This site sets a mixed problem for a binder. The target, a RelE/StbE family addiction module toxin from a Hyphomonadaceae bacterium, offers a greasy surface built mainly from its helices, with a strand running alongside. Charged groups are scattered around it, acidic ones on the helices and lysines towards the strands. A binder has to bury oily side chains while placing charges of the right sign at the margins. The binder here is an 84-residue minibinder whose two long helices both face the target. The structures are models, and every effect on binding reported below is a computed interface score, not an experimental result.

Target sequence: MKILWLESAYLDLIGQIDFIATQNPNAAIGQLEVIENAVDNLSHFPEIGRPRRVASTRELIIQSSPLIVVYRYKPRKKVVQIIRVLHGKQNYPK

Starting binder sequence: SLEEYLRRLREMLRALRLILEEKRREFARARRAREEEEEEEEEEFEEEITALFKEMVKGFKEIAKEYAREYEESEEEEEEEEDQ

In the starting model, helix 1 of the binder laid a row of leucines (Leu2, Leu6, Leu9, Leu13, Leu20) along the target's helices, with Arg10 and Arg24 forming salt bridges to target Asp18 and Glu7. Helix 2 added an oily stretch from Ile49 to Phe60, while its glutamates faced target Lys2 and Lys77. This design was the first running best.

The first step made the substitutions R17F and E46W. Status of the pair: affinity predicted to diminish versus the running best, so neither was kept. Binder Arg17, on helix 1, had rested against target Ile14. Glu46, on helix 2, had touched target Leu4 and Leu6 and hydrogen-bonded to Gln81. The model placed neither new side chain reliably. One likely factor is that tryptophan lacks the charged, polar end glutamate offered to Gln81.

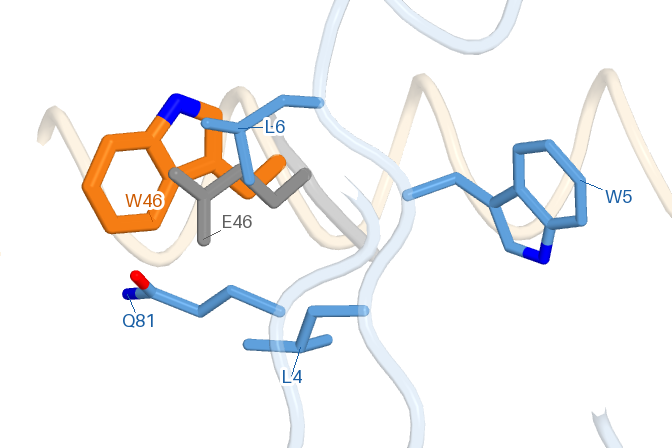
Binder substitution E46W near target Leu4, Trp5, Leu6 and Gln81, with the old side chain in gray, the new one in orange and the target's residues in blue. In every panel, a dashed line is a polar contact in that particular model; the description keeps to bonds found in a majority of the models.

Next came R10Q with V57E. Judged against the running best, the two were predicted to confer diminished binding to the target, and the starting design stood. Arg10 on helix 1 had held a salt bridge with target Asp18, and Val57 on helix 2 had sat against target Leu32 and Glu36. Where the new side chains go is uncertain. Glutamine has no charge to offer Asp18, and a glutamate near Glu36 would probably meet repulsion.

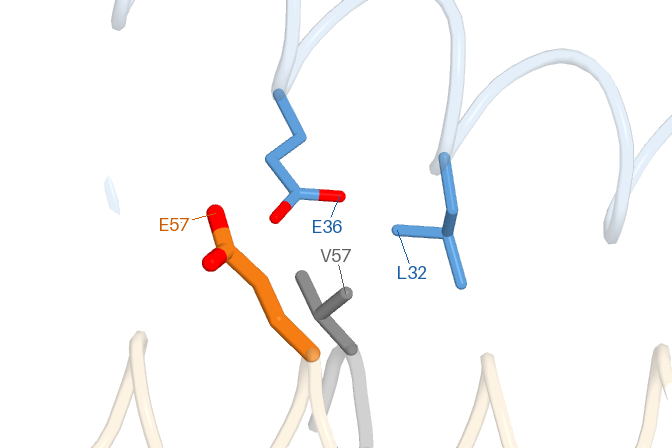
Binder substitution V57E beside target Leu32 and Glu36.

The following step paired R17M with E39R. If both are engineered into this binder, the target is predicted to find it a looser partner; they were dropped. Arg17 had lain against target Ile14, while Glu39, on helix 2, had formed a salt bridge with target Lys77. Neither replacement settled into a trustworthy position. Arginine at 39 would set positive charge against positive, a plausible reason for the loss.

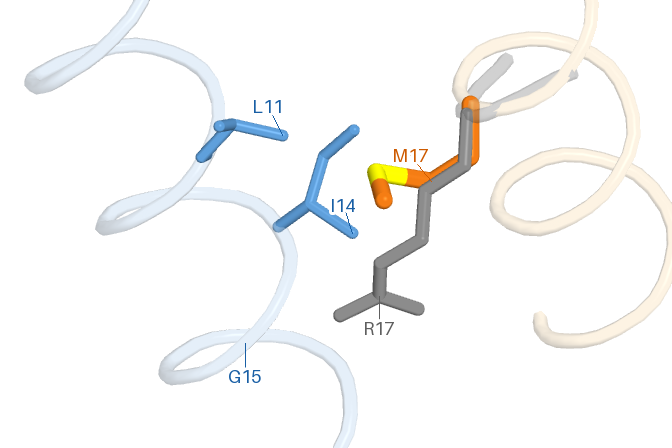
Binder substitution R17M near target Leu11, Ile14 and Gly15.

Then L20V and E43I were tried. Note re this pair: it was predicted to leave affinity for the target about as it was, and it was not carried forward. On helix 1, Val20 kept Leu20's contacts with target Glu7 and Tyr10 but lost Leu11. On helix 2, Glu43 had paired with Lys2 and touched Leu4; Ile43 only grazed Leu4 and Lys77. The backbone of binder Leu16 gained a hydrogen bond to Tyr10, which may have offset some of the loss.

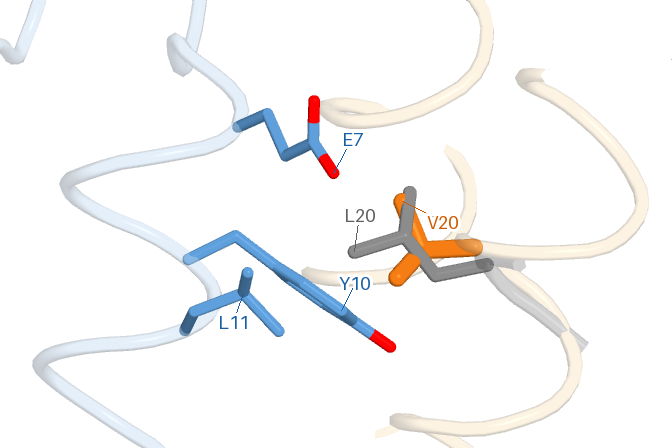
Binder substitution L20V at target Glu7, Tyr10 and Leu11.

The next substitutions were L16I and R24H, both on helix 1. With them, the hold of the binder on the target was predicted to loosen, and the running best was unchanged. Leu16 had made only slight contact with target Tyr10 and Ile14, whereas Arg24 had formed a salt bridge with Glu7. The new poses were too uncertain to read. Histidine carries a full positive charge less dependably than arginine, which may have weakened the pairing with Glu7.

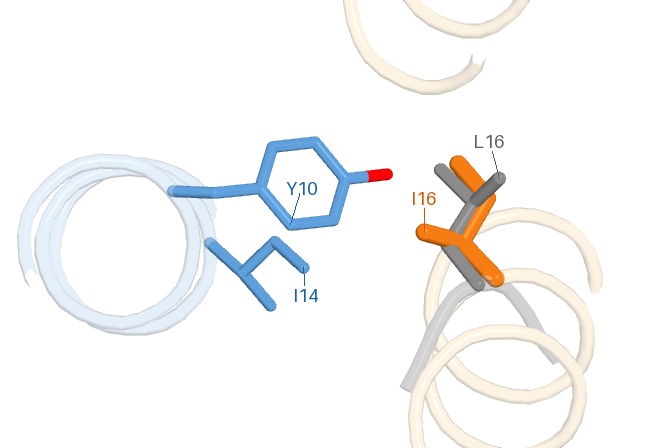
Binder substitution L16I near target Tyr10 and Ile14.

L20K and K61R followed. Following these substitutions, this binder was predicted to bind the target less tightly, so both were discarded. Leu20 had packed against target Glu7, Tyr10 and Leu11; Lys61, on helix 2, had formed a salt bridge with Glu36. No dependable placement emerged for either replacement. K61R preserves the charge, so the lysine set beside Tyr10 and Leu11 is the likelier culprit, though the step cannot separate them.

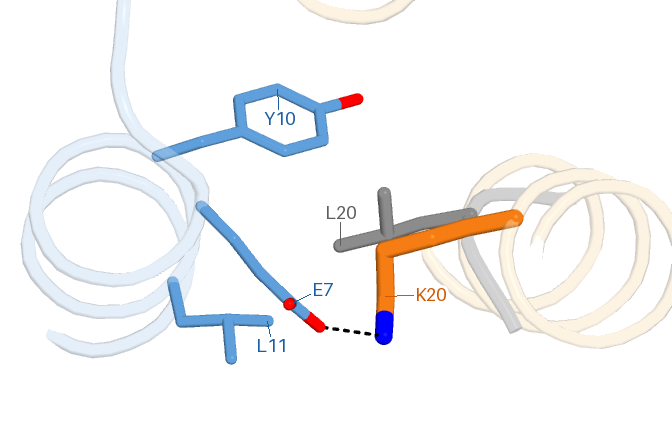
Binder substitution L20K facing target Glu7, Tyr10 and Leu11.

The next step combined L6A and L13R on helix 1. Status of the pair: affinity predicted to diminish versus the running best, which remained the starting design. Leu6 had covered target Ala21 and Pro25, and Leu13 had sat against Ile14, Ile17 and Asp18. The model was unsure of both new side chains. Alanine offers less oily surface, and arginine would bring charge to the two isoleucines, even with Asp18 close by.

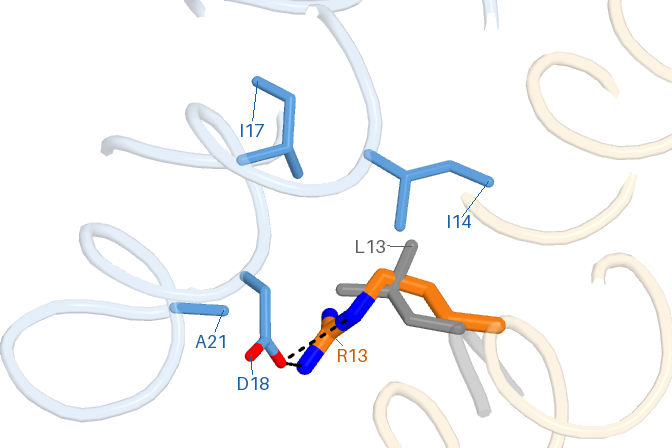
Binder substitution L13R near target Ile14, Ile17, Asp18 and Ala21.

On helix 2, E47H was joined with L52I. Judged against the running best, the pair was predicted to confer diminished binding to the target and went no further. Glu47 had made a salt bridge with target Lys2, and Leu52 had packed on Tyr10. Neither new contact could be resolved. Losing the negative charge opposite Lys2 is a reasonable explanation, but L52I was not tested alone.

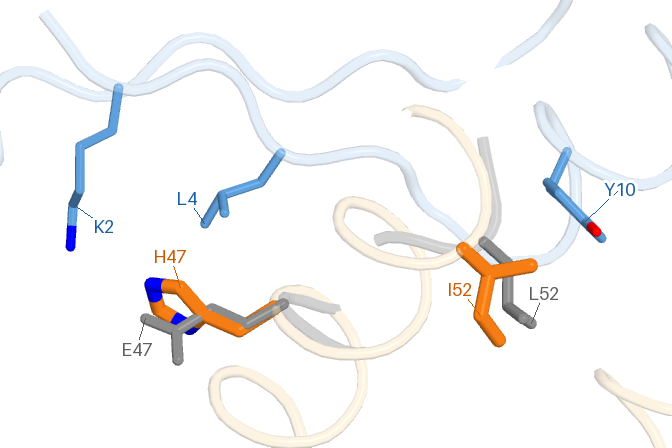
Binder substitutions E47H and L52I near target Lys2, Leu4 and Tyr10.

L20V then returned, this time with F60A. If both are engineered into this binder, the target is predicted to find it a tighter partner, and the pair became the running best. Val20 again kept Glu7 and Tyr10 without Leu11. On helix 2, Phe60 had covered target Ile17, Ala28, Ile29 and Leu32; Ala60 touched only Ile29. Binder Leu13 also lost Ile14. In return, binder Tyr5 packed on Pro25 and hydrogen-bonded to Asn26, and Leu9 reached Ala21. These gains may have repaid the losses, but neither substitution can claim the credit alone.

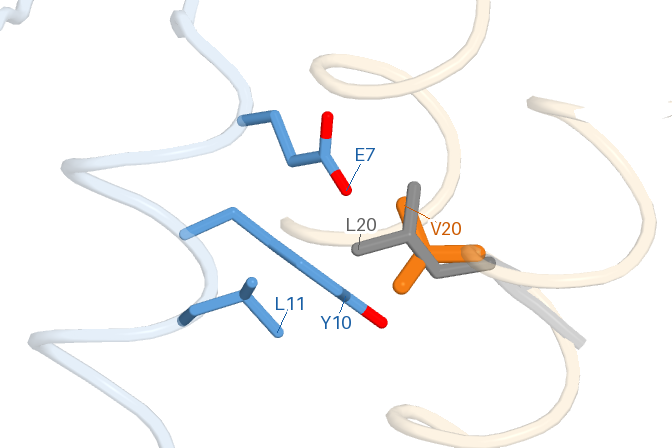
Binder substitution L20V against target Glu7, Tyr10 and Leu11.

With Val20 and Ala60 in place, F45H and I49Y were introduced on helix 2. Note re this pair: it was predicted to weaken affinity for the target by a large margin, and was rejected. Phe45 had rested on target Glu7, and Ile49 had packed among Trp5, Leu6, Glu7 and Tyr10. The new side chains had no reliable positions. Tyrosine is larger than isoleucine and has a polar hydroxyl, so it may have fitted poorly there.

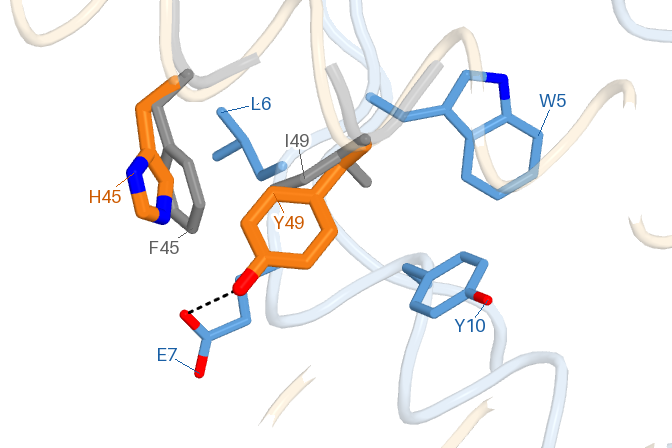
Binder substitutions I49Y and F45H around target Trp5, Leu6, Glu7 and Tyr10.

R31K and M56L came next. With them, the hold of the binder on the target was predicted to loosen greatly, leaving the running best in place. Arg31, on helix 1, had no lasting contact with the target. Met56, on helix 2, had packed against target Tyr10, Leu13, Ile14 and Leu32. Both replacements are chemically mild and neither could be placed with confidence, so the contacts do not explain so large a drop.

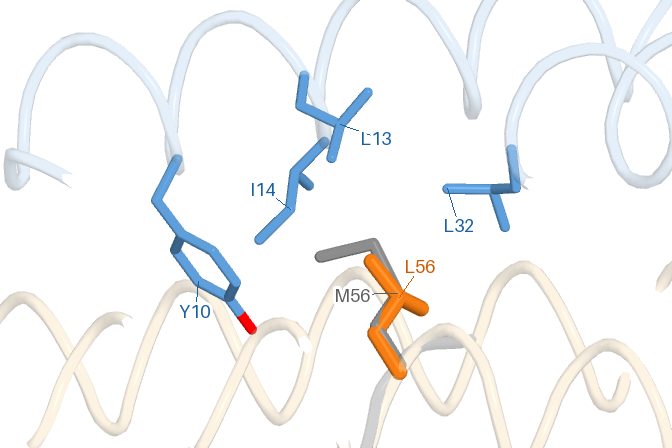
Binder substitution M56L near target Tyr10, Leu13, Ile14 and Leu32.

The next step put E46P and A64E into helix 2. Following these substitutions, this binder was predicted to bind the target much less tightly, and they were abandoned. Glu46 had touched Leu4 and Leu6 and hydrogen-bonded to Gln81, while Ala64 had packed on target Ile29. The model could not fix either new side chain. A likely cause is the loss of glutamate's polar group at 46, together with a charge introduced beside oily Ile29.

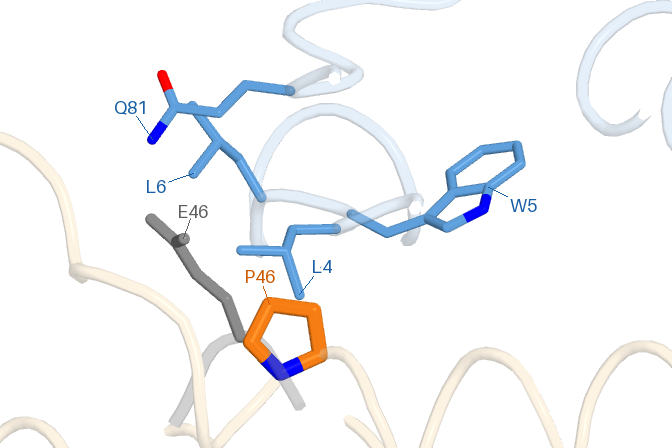
Binder substitution E46P near target Leu4, Trp5, Leu6 and Gln81.

L6F and E46A were then made together. Status of the pair: affinity predicted to diminish versus the running best, so it was not retained. Phe6 kept target Ala21 and Pro25 and added Thr22. Ala46, however, merely skimmed Leu4, Trp5 and Leu6 and gave up the hydrogen bond to Gln81. Elsewhere, binder Ile49 lost Leu6 and Ala64 lost Ile29. The missing polar contact at 46 may have outweighed the extra reach at 6.

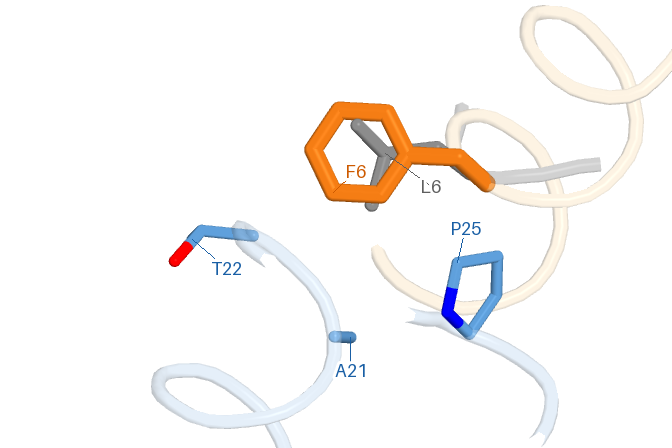
Binder substitution L6F near target Ala21, Thr22 and Pro25.

The next pair was Y5F on helix 1 and I49V on helix 2. Judged against the running best, it was predicted to confer improved binding to the target, and both were carried forward. Phe5 kept Tyr5's packing on target Pro25, Asn26 and Ile29 but lost the hydrogen bond to Asn26. Val49 kept Trp5, Glu7 and Tyr10 but let go of Leu6. Binder Leu13 regained Ile14, while Leu9 lost Pro25. Phenylalanine's less polar ring may suit Pro25 and Ile29, though the two effects were not separated.

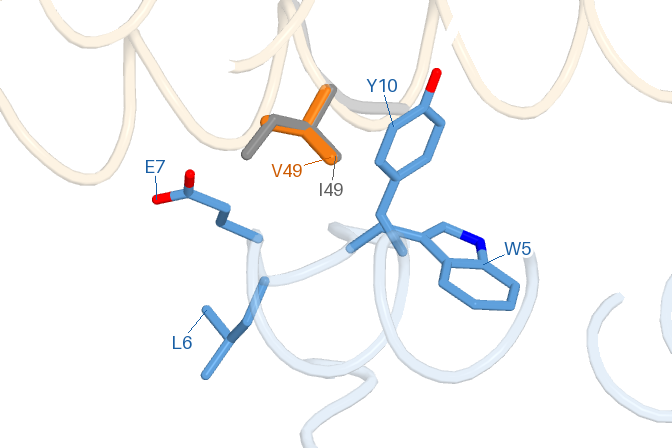
Binder substitution I49V near target Trp5, Leu6, Glu7 and Tyr10.

From that design, F5H and R24H were tried on helix 1. If both are engineered into this binder, the target is predicted to find it a looser partner, and the running best stood. His5 made no lasting contact where Phe5 had packed on Pro25, Asn26 and Ile29. His24 exchanged the salt bridge with Glu7 for a hydrogen bond and packing. Binder Arg17 gained Leu11, but Val57 lost Leu32 and Ala64 lost Ile29. The more polar histidine at 5 probably suited this oily patch less well.

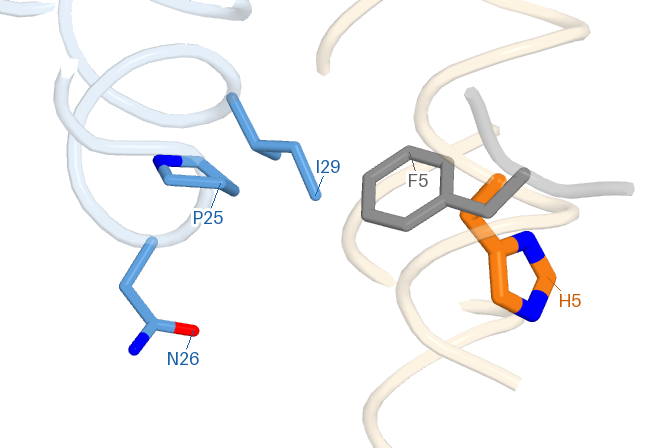
Binder substitution F5H near target Pro25, Asn26 and Ile29.

F5H was tried again, now with Y67F on helix 2. Note re this pair: it was predicted to weaken affinity for the target, and it was left out. His5 once more lost all steady contact. Phe67 packed on target Asn26, which Tyr67 had scarcely met, and binder Ala60 picked up Ile29. Against that, Leu9 lost Ile29 and Leu13 lost Ile14. The loss of the aromatic packing at 5, common to both F5H pairs, is the likeliest reason.

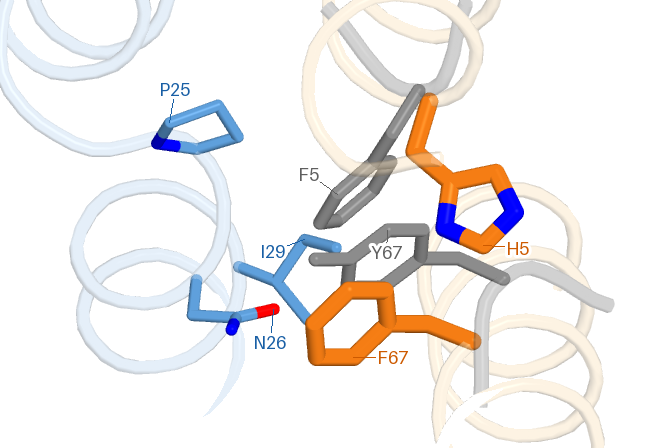
Binder substitutions F5H and Y67F near target Pro25, Asn26 and Ile29.

The next substitutions were R24I and V49E. With them, the hold of the binder on the target was predicted to loosen greatly, and neither was adopted. Arg24 had paired with target Glu7, and Val49 had packed on Trp5, Glu7 and Tyr10. The modelled positions of the new side chains were unreliable. Together the changes remove a positive charge and add a negative one near Glu7, which would be expected to cause repulsion.

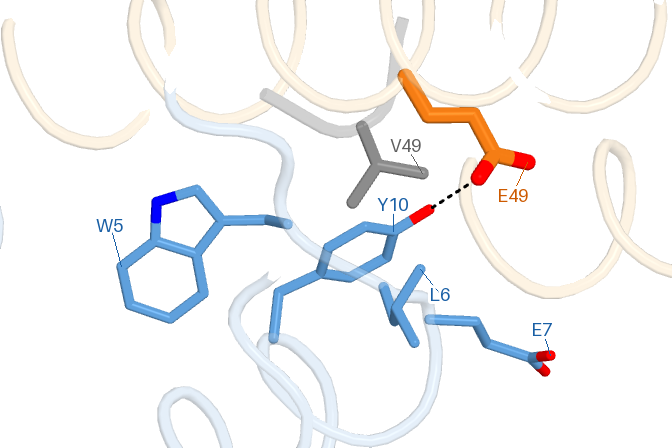
Binder substitution V49E near target Trp5, Leu6, Glu7 and Tyr10.

E38D, in the loop between the helices, was then combined with M56L. Following these substitutions, this binder was predicted to bind the target much more tightly, and the pair entered the running best. Residue 38 had no lasting target contact before or after. Leu56 kept target Leu13 and Leu32 but lost Tyr10 and Ile14, while binder Arg24 added packing on Glu7. These contacts do not account for so large a gain. M56L had fared very differently beside R31K, in an earlier background.

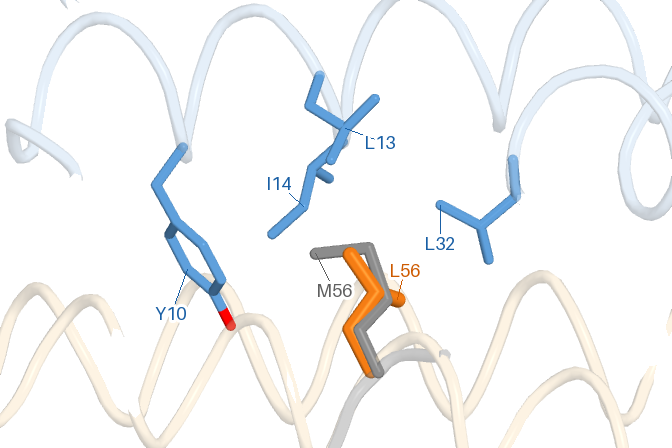
Binder substitution M56L near target Tyr10, Leu13, Ile14 and Leu32.

L6S and E73L were tried on that design. Status of the pair: affinity predicted to be roughly retained from the running best, which was not replaced. The side chain of Ser6 hydrogen-bonded to the backbone of target Ala21 and still packed on Pro25. Residue 73, on helix 2, had no steady contact either way. Binder Leu9 gained Ala21, Val49 gained Glu7 and Leu56 gained Tyr10, but Leu56 lost Leu13 and the backbone of Leu16 lost its hydrogen bond to Tyr10. The new polar contact may have made up for the lost oily surface.

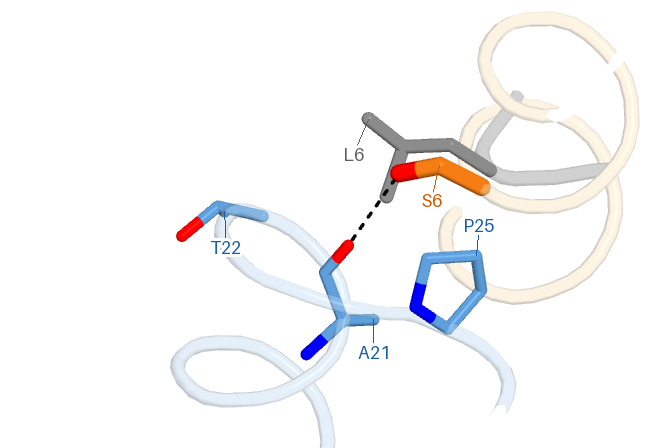
Binder substitution L6S near target Ala21, Thr22 and Pro25.

The best design overall was therefore the one completed by E38D and M56L. It differs from the start by Y5F, L20V, E38D, I49V, M56L and F60A, and was predicted to bind far better than the starting design.

Final binder sequence: SLEEFLRRLREMLRALRLIVEEKRREFARARRAREEEDEEEEEEFEEEVTALFKELVKGAKEIAKEYAREYEESEEEEEEEEDQ

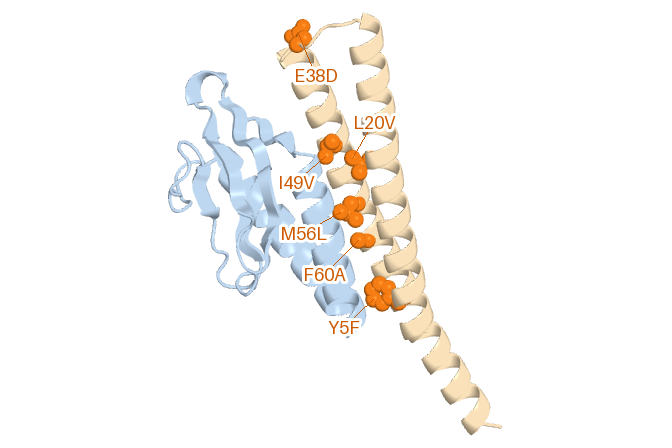
The whole final complex, with the target in pale blue, the binder in pale orange and the side chains that differ from the start as orange spheres.

Taken together, the predictions favor a binder that keeps helix 1 oily where it meets the target's helices. Position 5 wants a nonpolar aromatic: phenylalanine came in with a gain, and histidine lost its contacts both times. Leucine serves well at 6, 9 and 13; serine at 6 looked tolerable, while alanine and phenylalanine there appeared only in weaker pairs. Valine suits 20, where lysine is best avoided. On helix 2, position 49 favors a compact oily residue such as valine over tyrosine or glutamate, and alanine at 60 is acceptable despite its fewer contacts. Leucine at 56 belongs to the best design, but its opposite showings make it a choice to retest in each new background.

Charges should answer the target's own. Arginine at 10 and 24 faces Asp18 and Glu7, and lysine at 61 faces Glu36. Glutamates at 39 and 47 face Lys77 and Lys2. Glutamate at 43 also faces Lys2, though isoleucine there came out about even alongside L20V. Glutamate at 46 deserves particular care, since tryptophan, proline and alanine all appeared in weaker pairs. What to avoid is like charge against like, and charge set against the oily patches. Because the substitutions were always made in pairs, these preferences for single positions remain provisional.